Substitutions in an antibody Fv against a Bacteroidota ribosomal subunit interface protein

The target is a ribosomal subunit interface protein from Bacteroidota, or possibly one domain of it: MEKFNLNIKYNKQNLALEVKEYLHHSHQRCKIEVFQDEKLLVSFNPDDHETLSVCQNPAQLDNKLVHLIADKIEEKIDLLG

The starting Fv, numbered sequentially along each chain, is: VH: EVQLVQSGPELKKPGASVKVSCKASGYTSTNYKANWVRQAPGQGLEWMGWIKTGIGWITYADDFKGRFVFSLDTSVSTAYLQISSLKAEDTAVYYCERKGLRNNWGQGTLVTVSS VL: DIQVTQSPSSLSASVGDRVTITCITSTDVDNFLNWYQQKPGKVPKLLISGASSLQPGVPSRFSGSGSGTDFTLTISSLQPEDVATYYCLQVDDQIKTFGQGTKVEIK

All structures and binding outcomes here are computed predictions, not measurements.

The first trial combines heavy-chain Y27W and K99R with light-chain D92E. Heavy-chain Y27 has no steady contact, heavy-chain K99 forms a salt bridge with target E75, and light-chain D92 pairs with target K9 and K72. The variant is predicted to bind more tightly and becomes the incumbent, the best design so far. The salt bridges persist, the arginine adds a hydrogen bond to the target E74 backbone, and the tryptophan grazes target H49. The pose also shifts, settling heavy-chain L101 against target P46, E50 and T51, so credit cannot be apportioned.

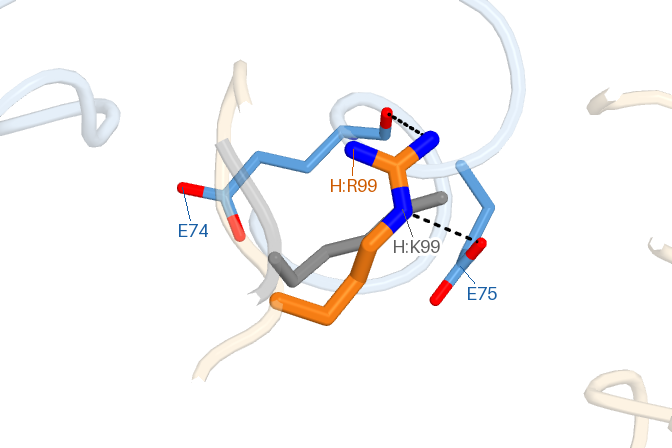
Heavy-chain K99R beside target E74 and E75, with the old side chain gray, the new one orange and target residues blue. Throughout, dashed lines are the polar contacts of just the one model drawn; the text goes by what most predictions agree on, which may be fewer bonds.

Next, heavy-chain K33Y replaces a CDR-H1 lysine that started out paired with target D71 and E74. Predicted binding is much weaker, and no reliable pose emerges. These acidic helix residues probably need a positive partner, which tyrosine cannot supply.

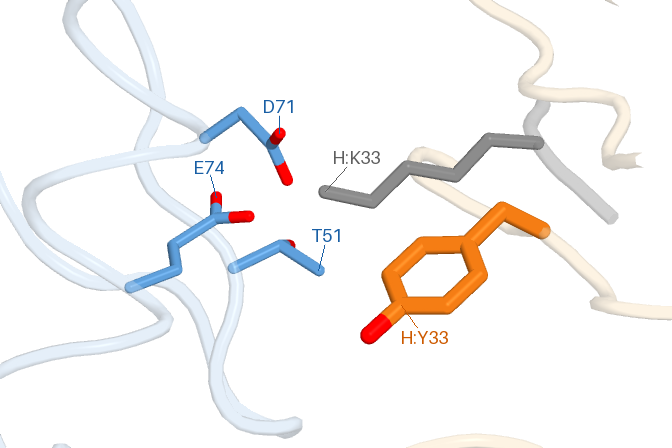
Heavy-chain K33Y with target T51, D71 and E74.

Heavy-chain R99K reverts the CDR-H3 arginine that holds target E75 and the E74 backbone. This design is predicted to bind much more weakly. Lysine keeps those interactions, so local contacts do not explain the drop, though the pose moves and heavy-chain I55 and L101 lose some packing.

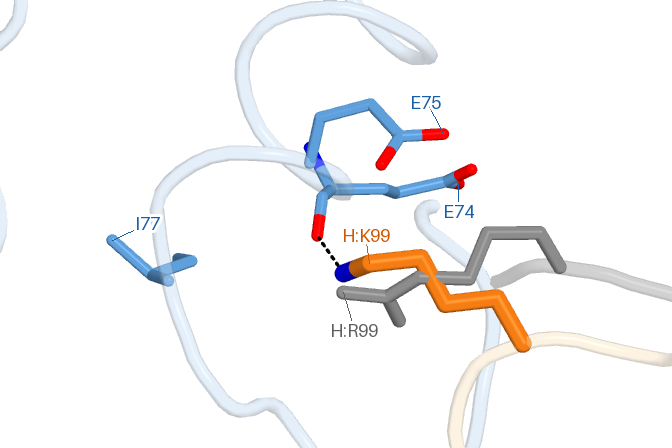
Heavy-chain R99K with target E74, E75 and I77.

Heavy-chain N31T and light-chain framework S49L alter residues that only brush target T51 and E75, respectively. The pair is predicted to bind far more weakly. The model cannot place the Fv with confidence, leaving the responsible substitution unclear.

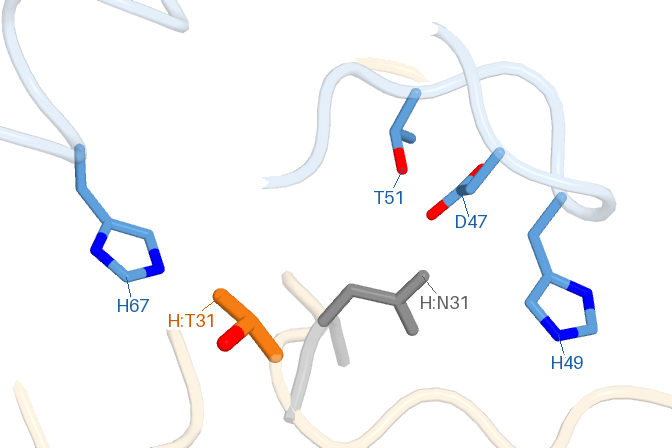
Heavy-chain N31T, overlaid on the earlier pose, with target D47, H49, T51 and H67.

In CDR-H2, heavy-chain K52R changes a lysine now paired with target D71. The prediction is for much weaker binding. The salt bridge survives, but heavy-chain I55 loses target N63 and heavy-chain L101 loses target P46 and L52. The bulkier group may disturb packing elsewhere.

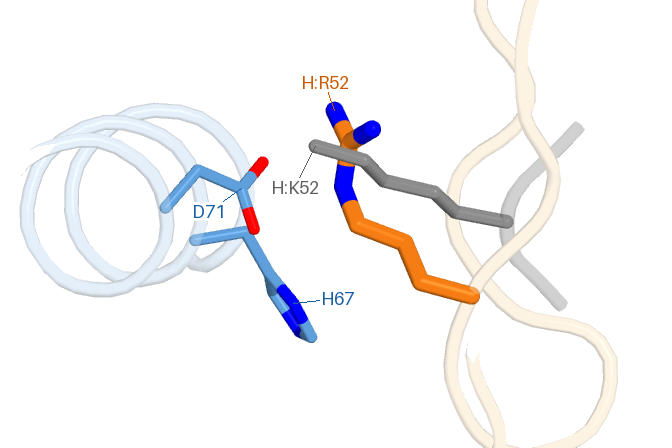
Heavy-chain K52R with target H67 and D71.

The next trial makes heavy-chain G26T, R98Q and L101D. G26 skims target H49, R98 hydrogen-bonds to that residue's backbone, and L101 nestles among target P46, E50, T51, L52, E74 and L80. The result is predicted to bind much more weakly, with no trustworthy pose. Burying aspartate among nonpolar and acidic groups is a plausible cause, though it is not tested alone.

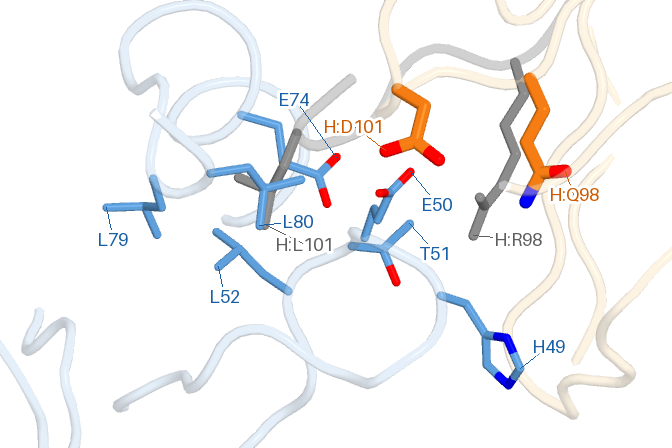
Heavy-chain L101D and R98Q, overlaid on the earlier pose, with target H49, E50, T51, L52, E74, L79 and L80.

Heavy-chain K52R returns alongside heavy-chain W27Y and N103D. K52 pairs with target D71, W27 grazes target H49, and N103 has no lasting contact. This combination is predicted to bind more weakly. In a shifted pose, the arginine reaches target L52, H67 and E74, the tyrosine hydrogen-bonds to target D47, and the aspartate stays free. Heavy-chain L101 again loses contacts, which may outweigh these gains.

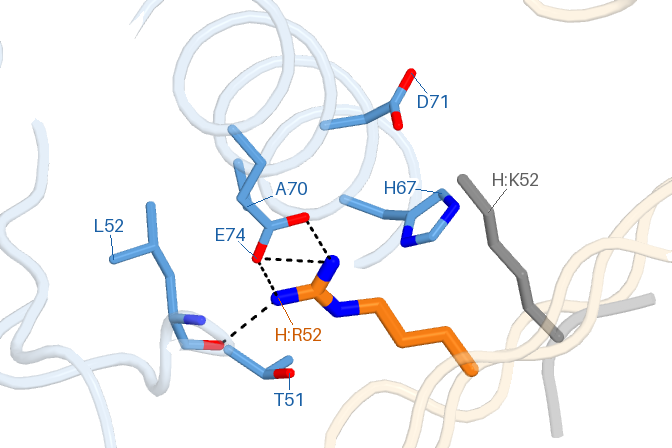
Heavy-chain K52R with target T51, L52, H67, A70, D71 and E74.

Heavy-chain K52D reverses the charge of that same partner of target D71. The variant is predicted to bind more tightly and becomes the incumbent. Aspartate packs against and hydrogen-bonds to target H67, despite lying near the like-charged D71. Heavy-chain K33 gains packing on target D71, and light-chain D30 pairs with target K76. A short hydrogen-bonding side chain seems to suit this spot better than a long basic one.

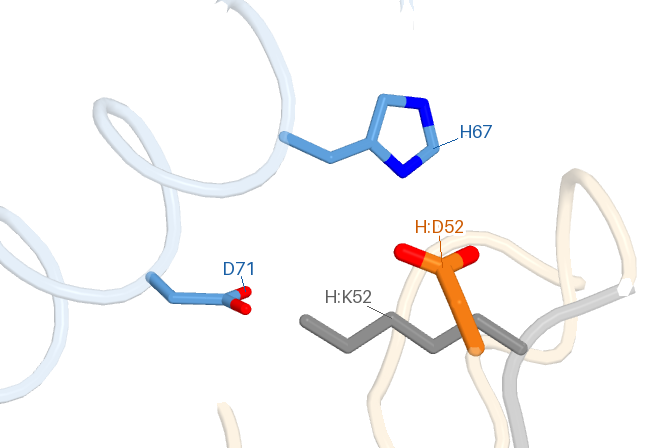
Heavy-chain K52D with target H67 and D71.

Heavy-chain R99K is tried on this new background, where the arginine pairs with target E75. Predicted binding is about the same, and the incumbent stays. Lysine hydrogen-bonds to the target E74 backbone instead, and the light-chain D30 salt bridge disappears. The cost of this substitution evidently depends on its surroundings.

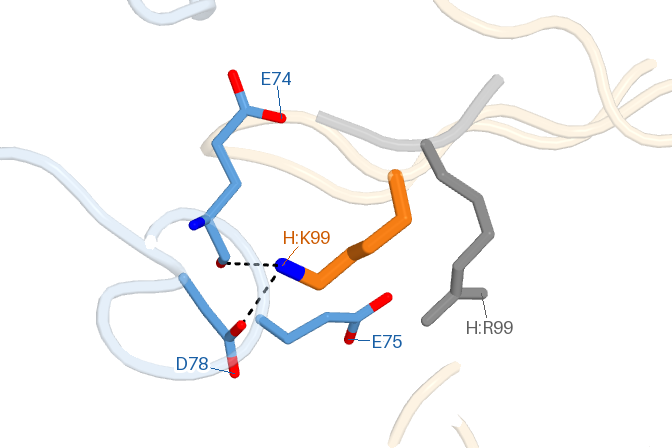
Heavy-chain R99K with target E74, E75 and D78.

Heavy-chain Y32N comes with light-chain N31S. The tyrosine lightly touches target T51, and the light-chain asparagine hydrogen-bonds to target K76. Together they are predicted to bind more tightly, and both carry forward. Serine keeps that bond, while heavy-chain N32 brushes target H49 and T51. Heavy-chain N31 and R102 gain hydrogen bonds to the backbones of target L52 and L80, respectively, so the smaller residues may help their surroundings settle.

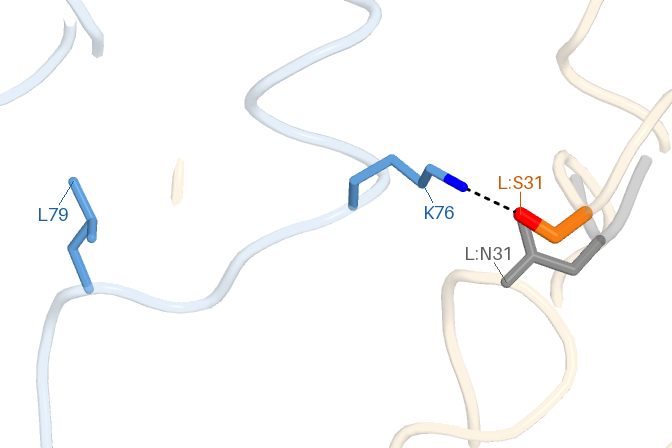
Light-chain N31S with target K76 and L79.

Heavy-chain S29D and I55F follow. S29 hydrogen-bonds to target D47 and rests on H49, while I55 lies against target N63, K64 and H67. The design is predicted to bind much more weakly, and its pose is uncertain. Charge repulsion from target D47 or crowding of the ring against the helix could each be responsible.

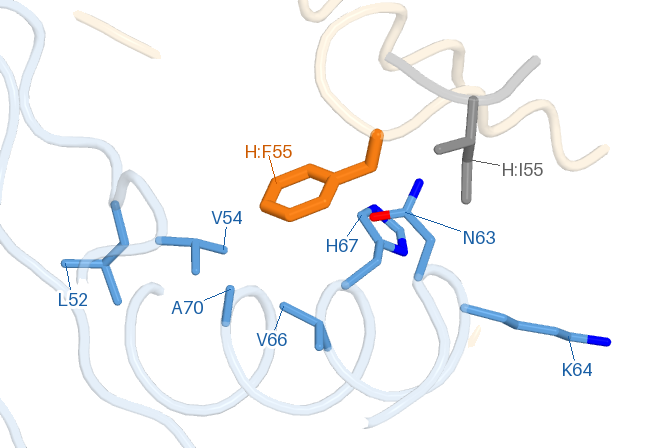
Heavy-chain I55F with target L52, V54, N63, K64, V66, H67 and A70.

Heavy-chain G26M is paired with heavy-chain N31T. The glycine skims target H49, and the asparagine hydrogen-bonds to the target L52 backbone. Tighter binding is predicted, making this the incumbent. Methionine packs against target H49, threonine keeps the backbone bond while adding contact with target H67, and heavy-chain N32 now hydrogen-bonds to target T51. Added packing with polar bonds preserved is the likely benefit, and N31T is tolerated in this setting.

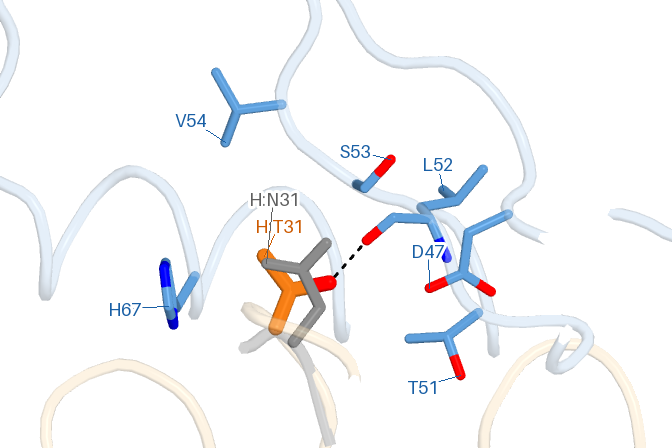
Heavy-chain N31T with target D47, T51, L52, S53, V54 and H67.

Heavy-chain D52E and R99H change the aspartate bonded to target H67 and the arginine engaging target E74 and E75. This variant is predicted to bind far more weakly. Glutamate keeps the H67 contacts, but the new histidine trades the E75 salt bridge for a hydrogen bond and loses the E74 backbone. Lost positive charge may matter, although the longer glutamate could contribute.

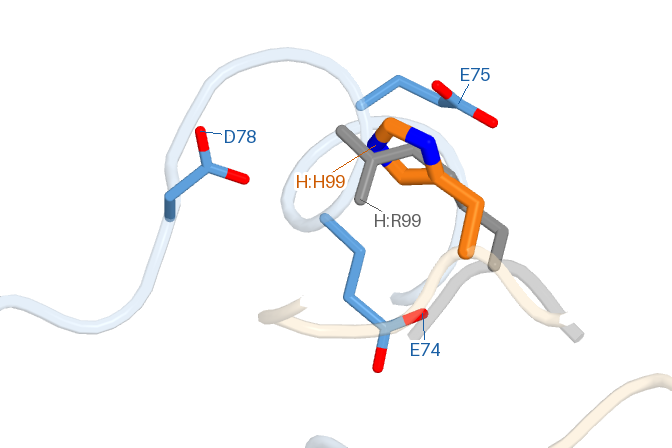
Heavy-chain R99H with target E74, E75 and D78.

Heavy-chain T31H and K33R join light-chain Q94W. The threonine contacts target L52 and H67, the lysine pairs with target D71, and the glutamine rests on target L68. The trio is predicted to bind more weakly. Arginine and tryptophan reproduce the old contacts, whereas histidine keeps H67 but drops the L52 backbone bond, the most visible candidate for the decline.

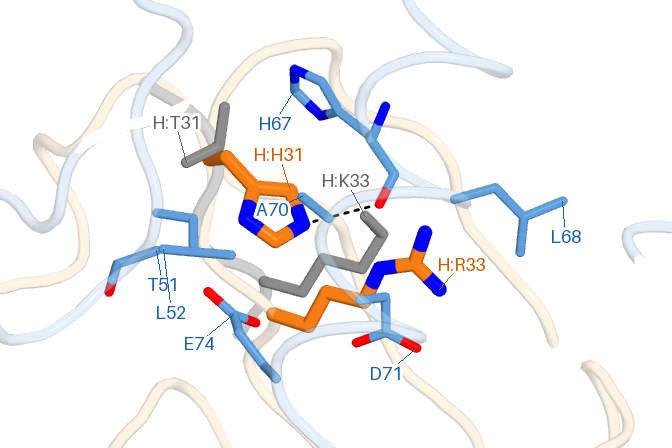
Heavy-chain T31H and K33R with target T51, L52, H67, L68, A70, D71 and E74.

Heavy-chain T28V and T30L come with light-chain G50V. T28 hydrogen-bonds to target H49, T30 grazes target S53 and H67, and G50 grazes target E75. Predicted binding weakens greatly. Heavy-chain V28 loses contact, although the leucine packs on target S53 and V54 and light-chain V50 on target K76. Heavy-chain N32 and R98 lose their hydrogen bonds to target T51, suggesting that the added bulk disrupts a polar network.

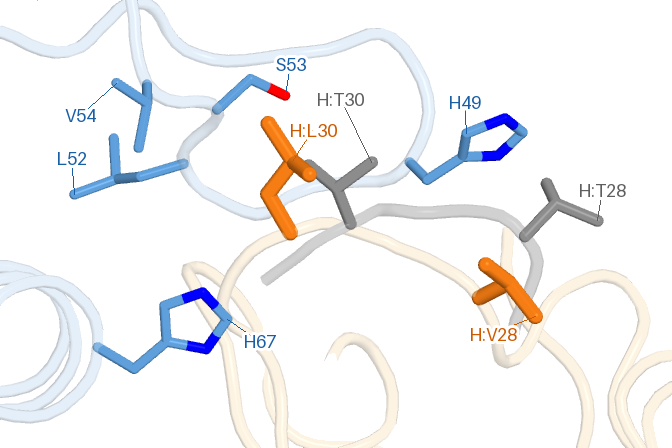
Heavy-chain T30L and T28V with target H49, L52, S53, V54 and H67.

Heavy-chain G100T and light-chain N34D alter a glycine just touching target E50 and E74 and an asparagine hydrogen-bonded to target E75. The pair is predicted to bind much more weakly. Threonine presses on target T51, aspartate puts negative charge beside E75, and heavy-chain S29, N32 and R98 lose hydrogen bonds. Both crowding and repulsion are plausible.

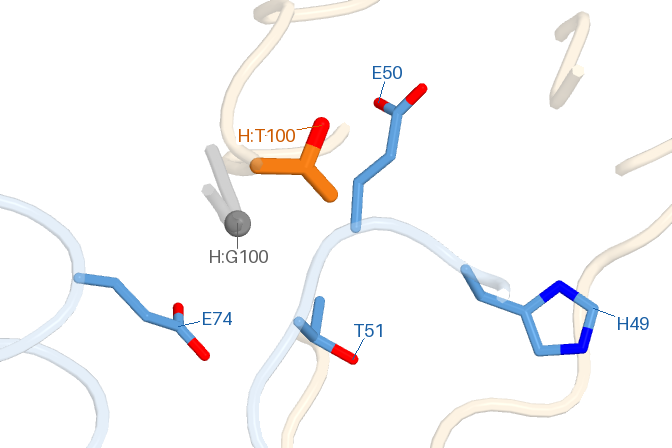
Heavy-chain G100T with target H49, E50, T51 and E74.

Heavy-chain M26V and T28L replace residues that pack against and hydrogen-bond to target H49, respectively. The variant is predicted to bind about as tightly, so the incumbent remains. Valine keeps the packing, while leucine makes no stable contact. New contacts from heavy-chain V2, S29 and T30 may offset the missing bond.

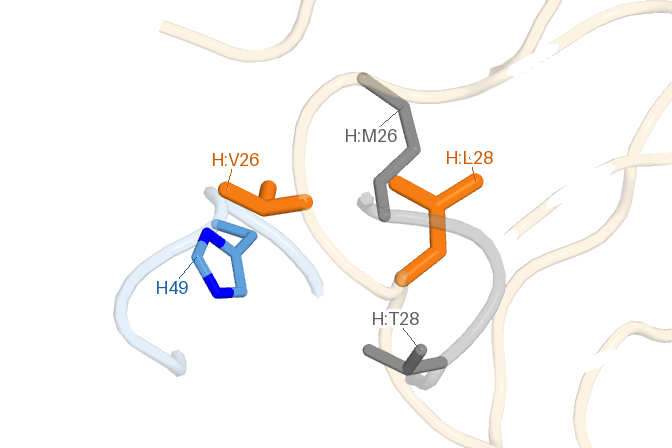
Heavy-chain M26V and T28L near target H49, with the earlier binder overlaid on the new pose.

Heavy-chain R102L replaces a CDR-H3 arginine lying against target E50 and L80. It is predicted to bind much more weakly, and no dependable pose is found. Leucine is nonpolar like arginine's stem, but probably lacks the reach and charge that suit this acidic neighborhood.

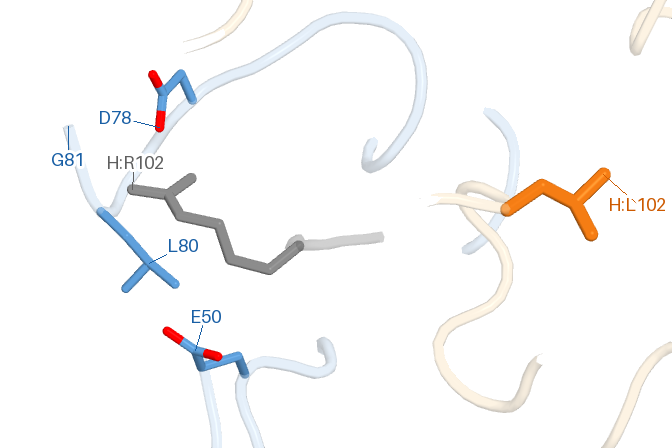
Heavy-chain R102L, overlaid on the earlier pose, with target E50, D78, L80 and G81.

The best design overall carries heavy-chain G26M, Y27W, N31T, Y32N, K52D and K99R with light-chain N31S and D92E. It has a confidently modelled interface and is predicted to bind much more tightly than the starting Fv: VH: EVQLVQSGPELKKPGASVKVSCKASMWTSTTNKANWVRQAPGQGLEWMGWIDTGIGWITYADDFKGRFVFSLDTSVSTAYLQISSLKAEDTAVYYCERRGLRNNWGQGTLVTVSS VL: DIQVTQSPSSLSASVGDRVTITCITSTDVDSFLNWYQQKPGKVPKLLISGASSLQPGVPSRFSGSGSGTDFTLTISSLQPEDVATYYCLQVEDQIKTFGQGTKVEIK

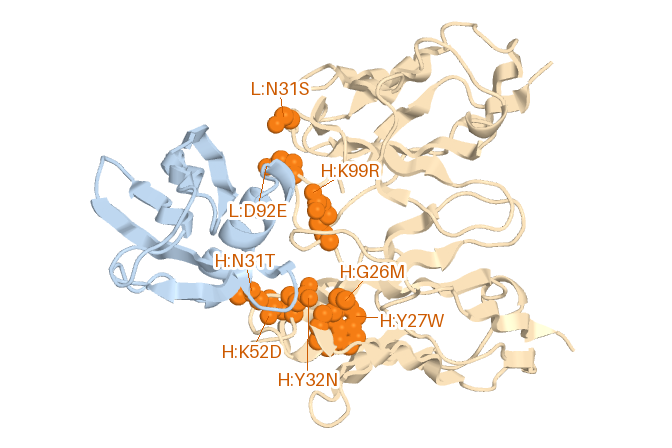
The final complex, with the target pale blue, the binder pale orange and side chains that differ from the start as orange spheres.

The predictions favor positive side chains facing the target's acidic residues: heavy-chain K33 at target D71, heavy-chain R99 (or, in some settings, lysine) at target E75, and heavy-chain R102 near target E50. Beside target H67, they prefer a short aspartate at heavy-chain 52 to lysine or arginine.

The favored design seats heavy-chain L101 among target P46, T51, L52 and L79, while heavy-chain S29, T31, N32 and R98 hydrogen-bond along target D47 to L52. Heavy-chain I55 and W57 cover the helix from target N63 to L68, and methionine or valine at heavy-chain 26 covers target H49. Light-chain F32 packs against target L6, K72, E75 and K76, flanked by acidic light-chain E92 at target K72 and neutral light-chain N34 at target E75.

The predictions disfavor removing the charge at heavy-chain 33 or 102. Less certainly, since these substitutions come in groups, they disfavor aspartate at heavy-chain 29 or 101 or light-chain 34, histidine at heavy-chain 31 or 99, and extra bulk at heavy-chain 30, 55 or 100.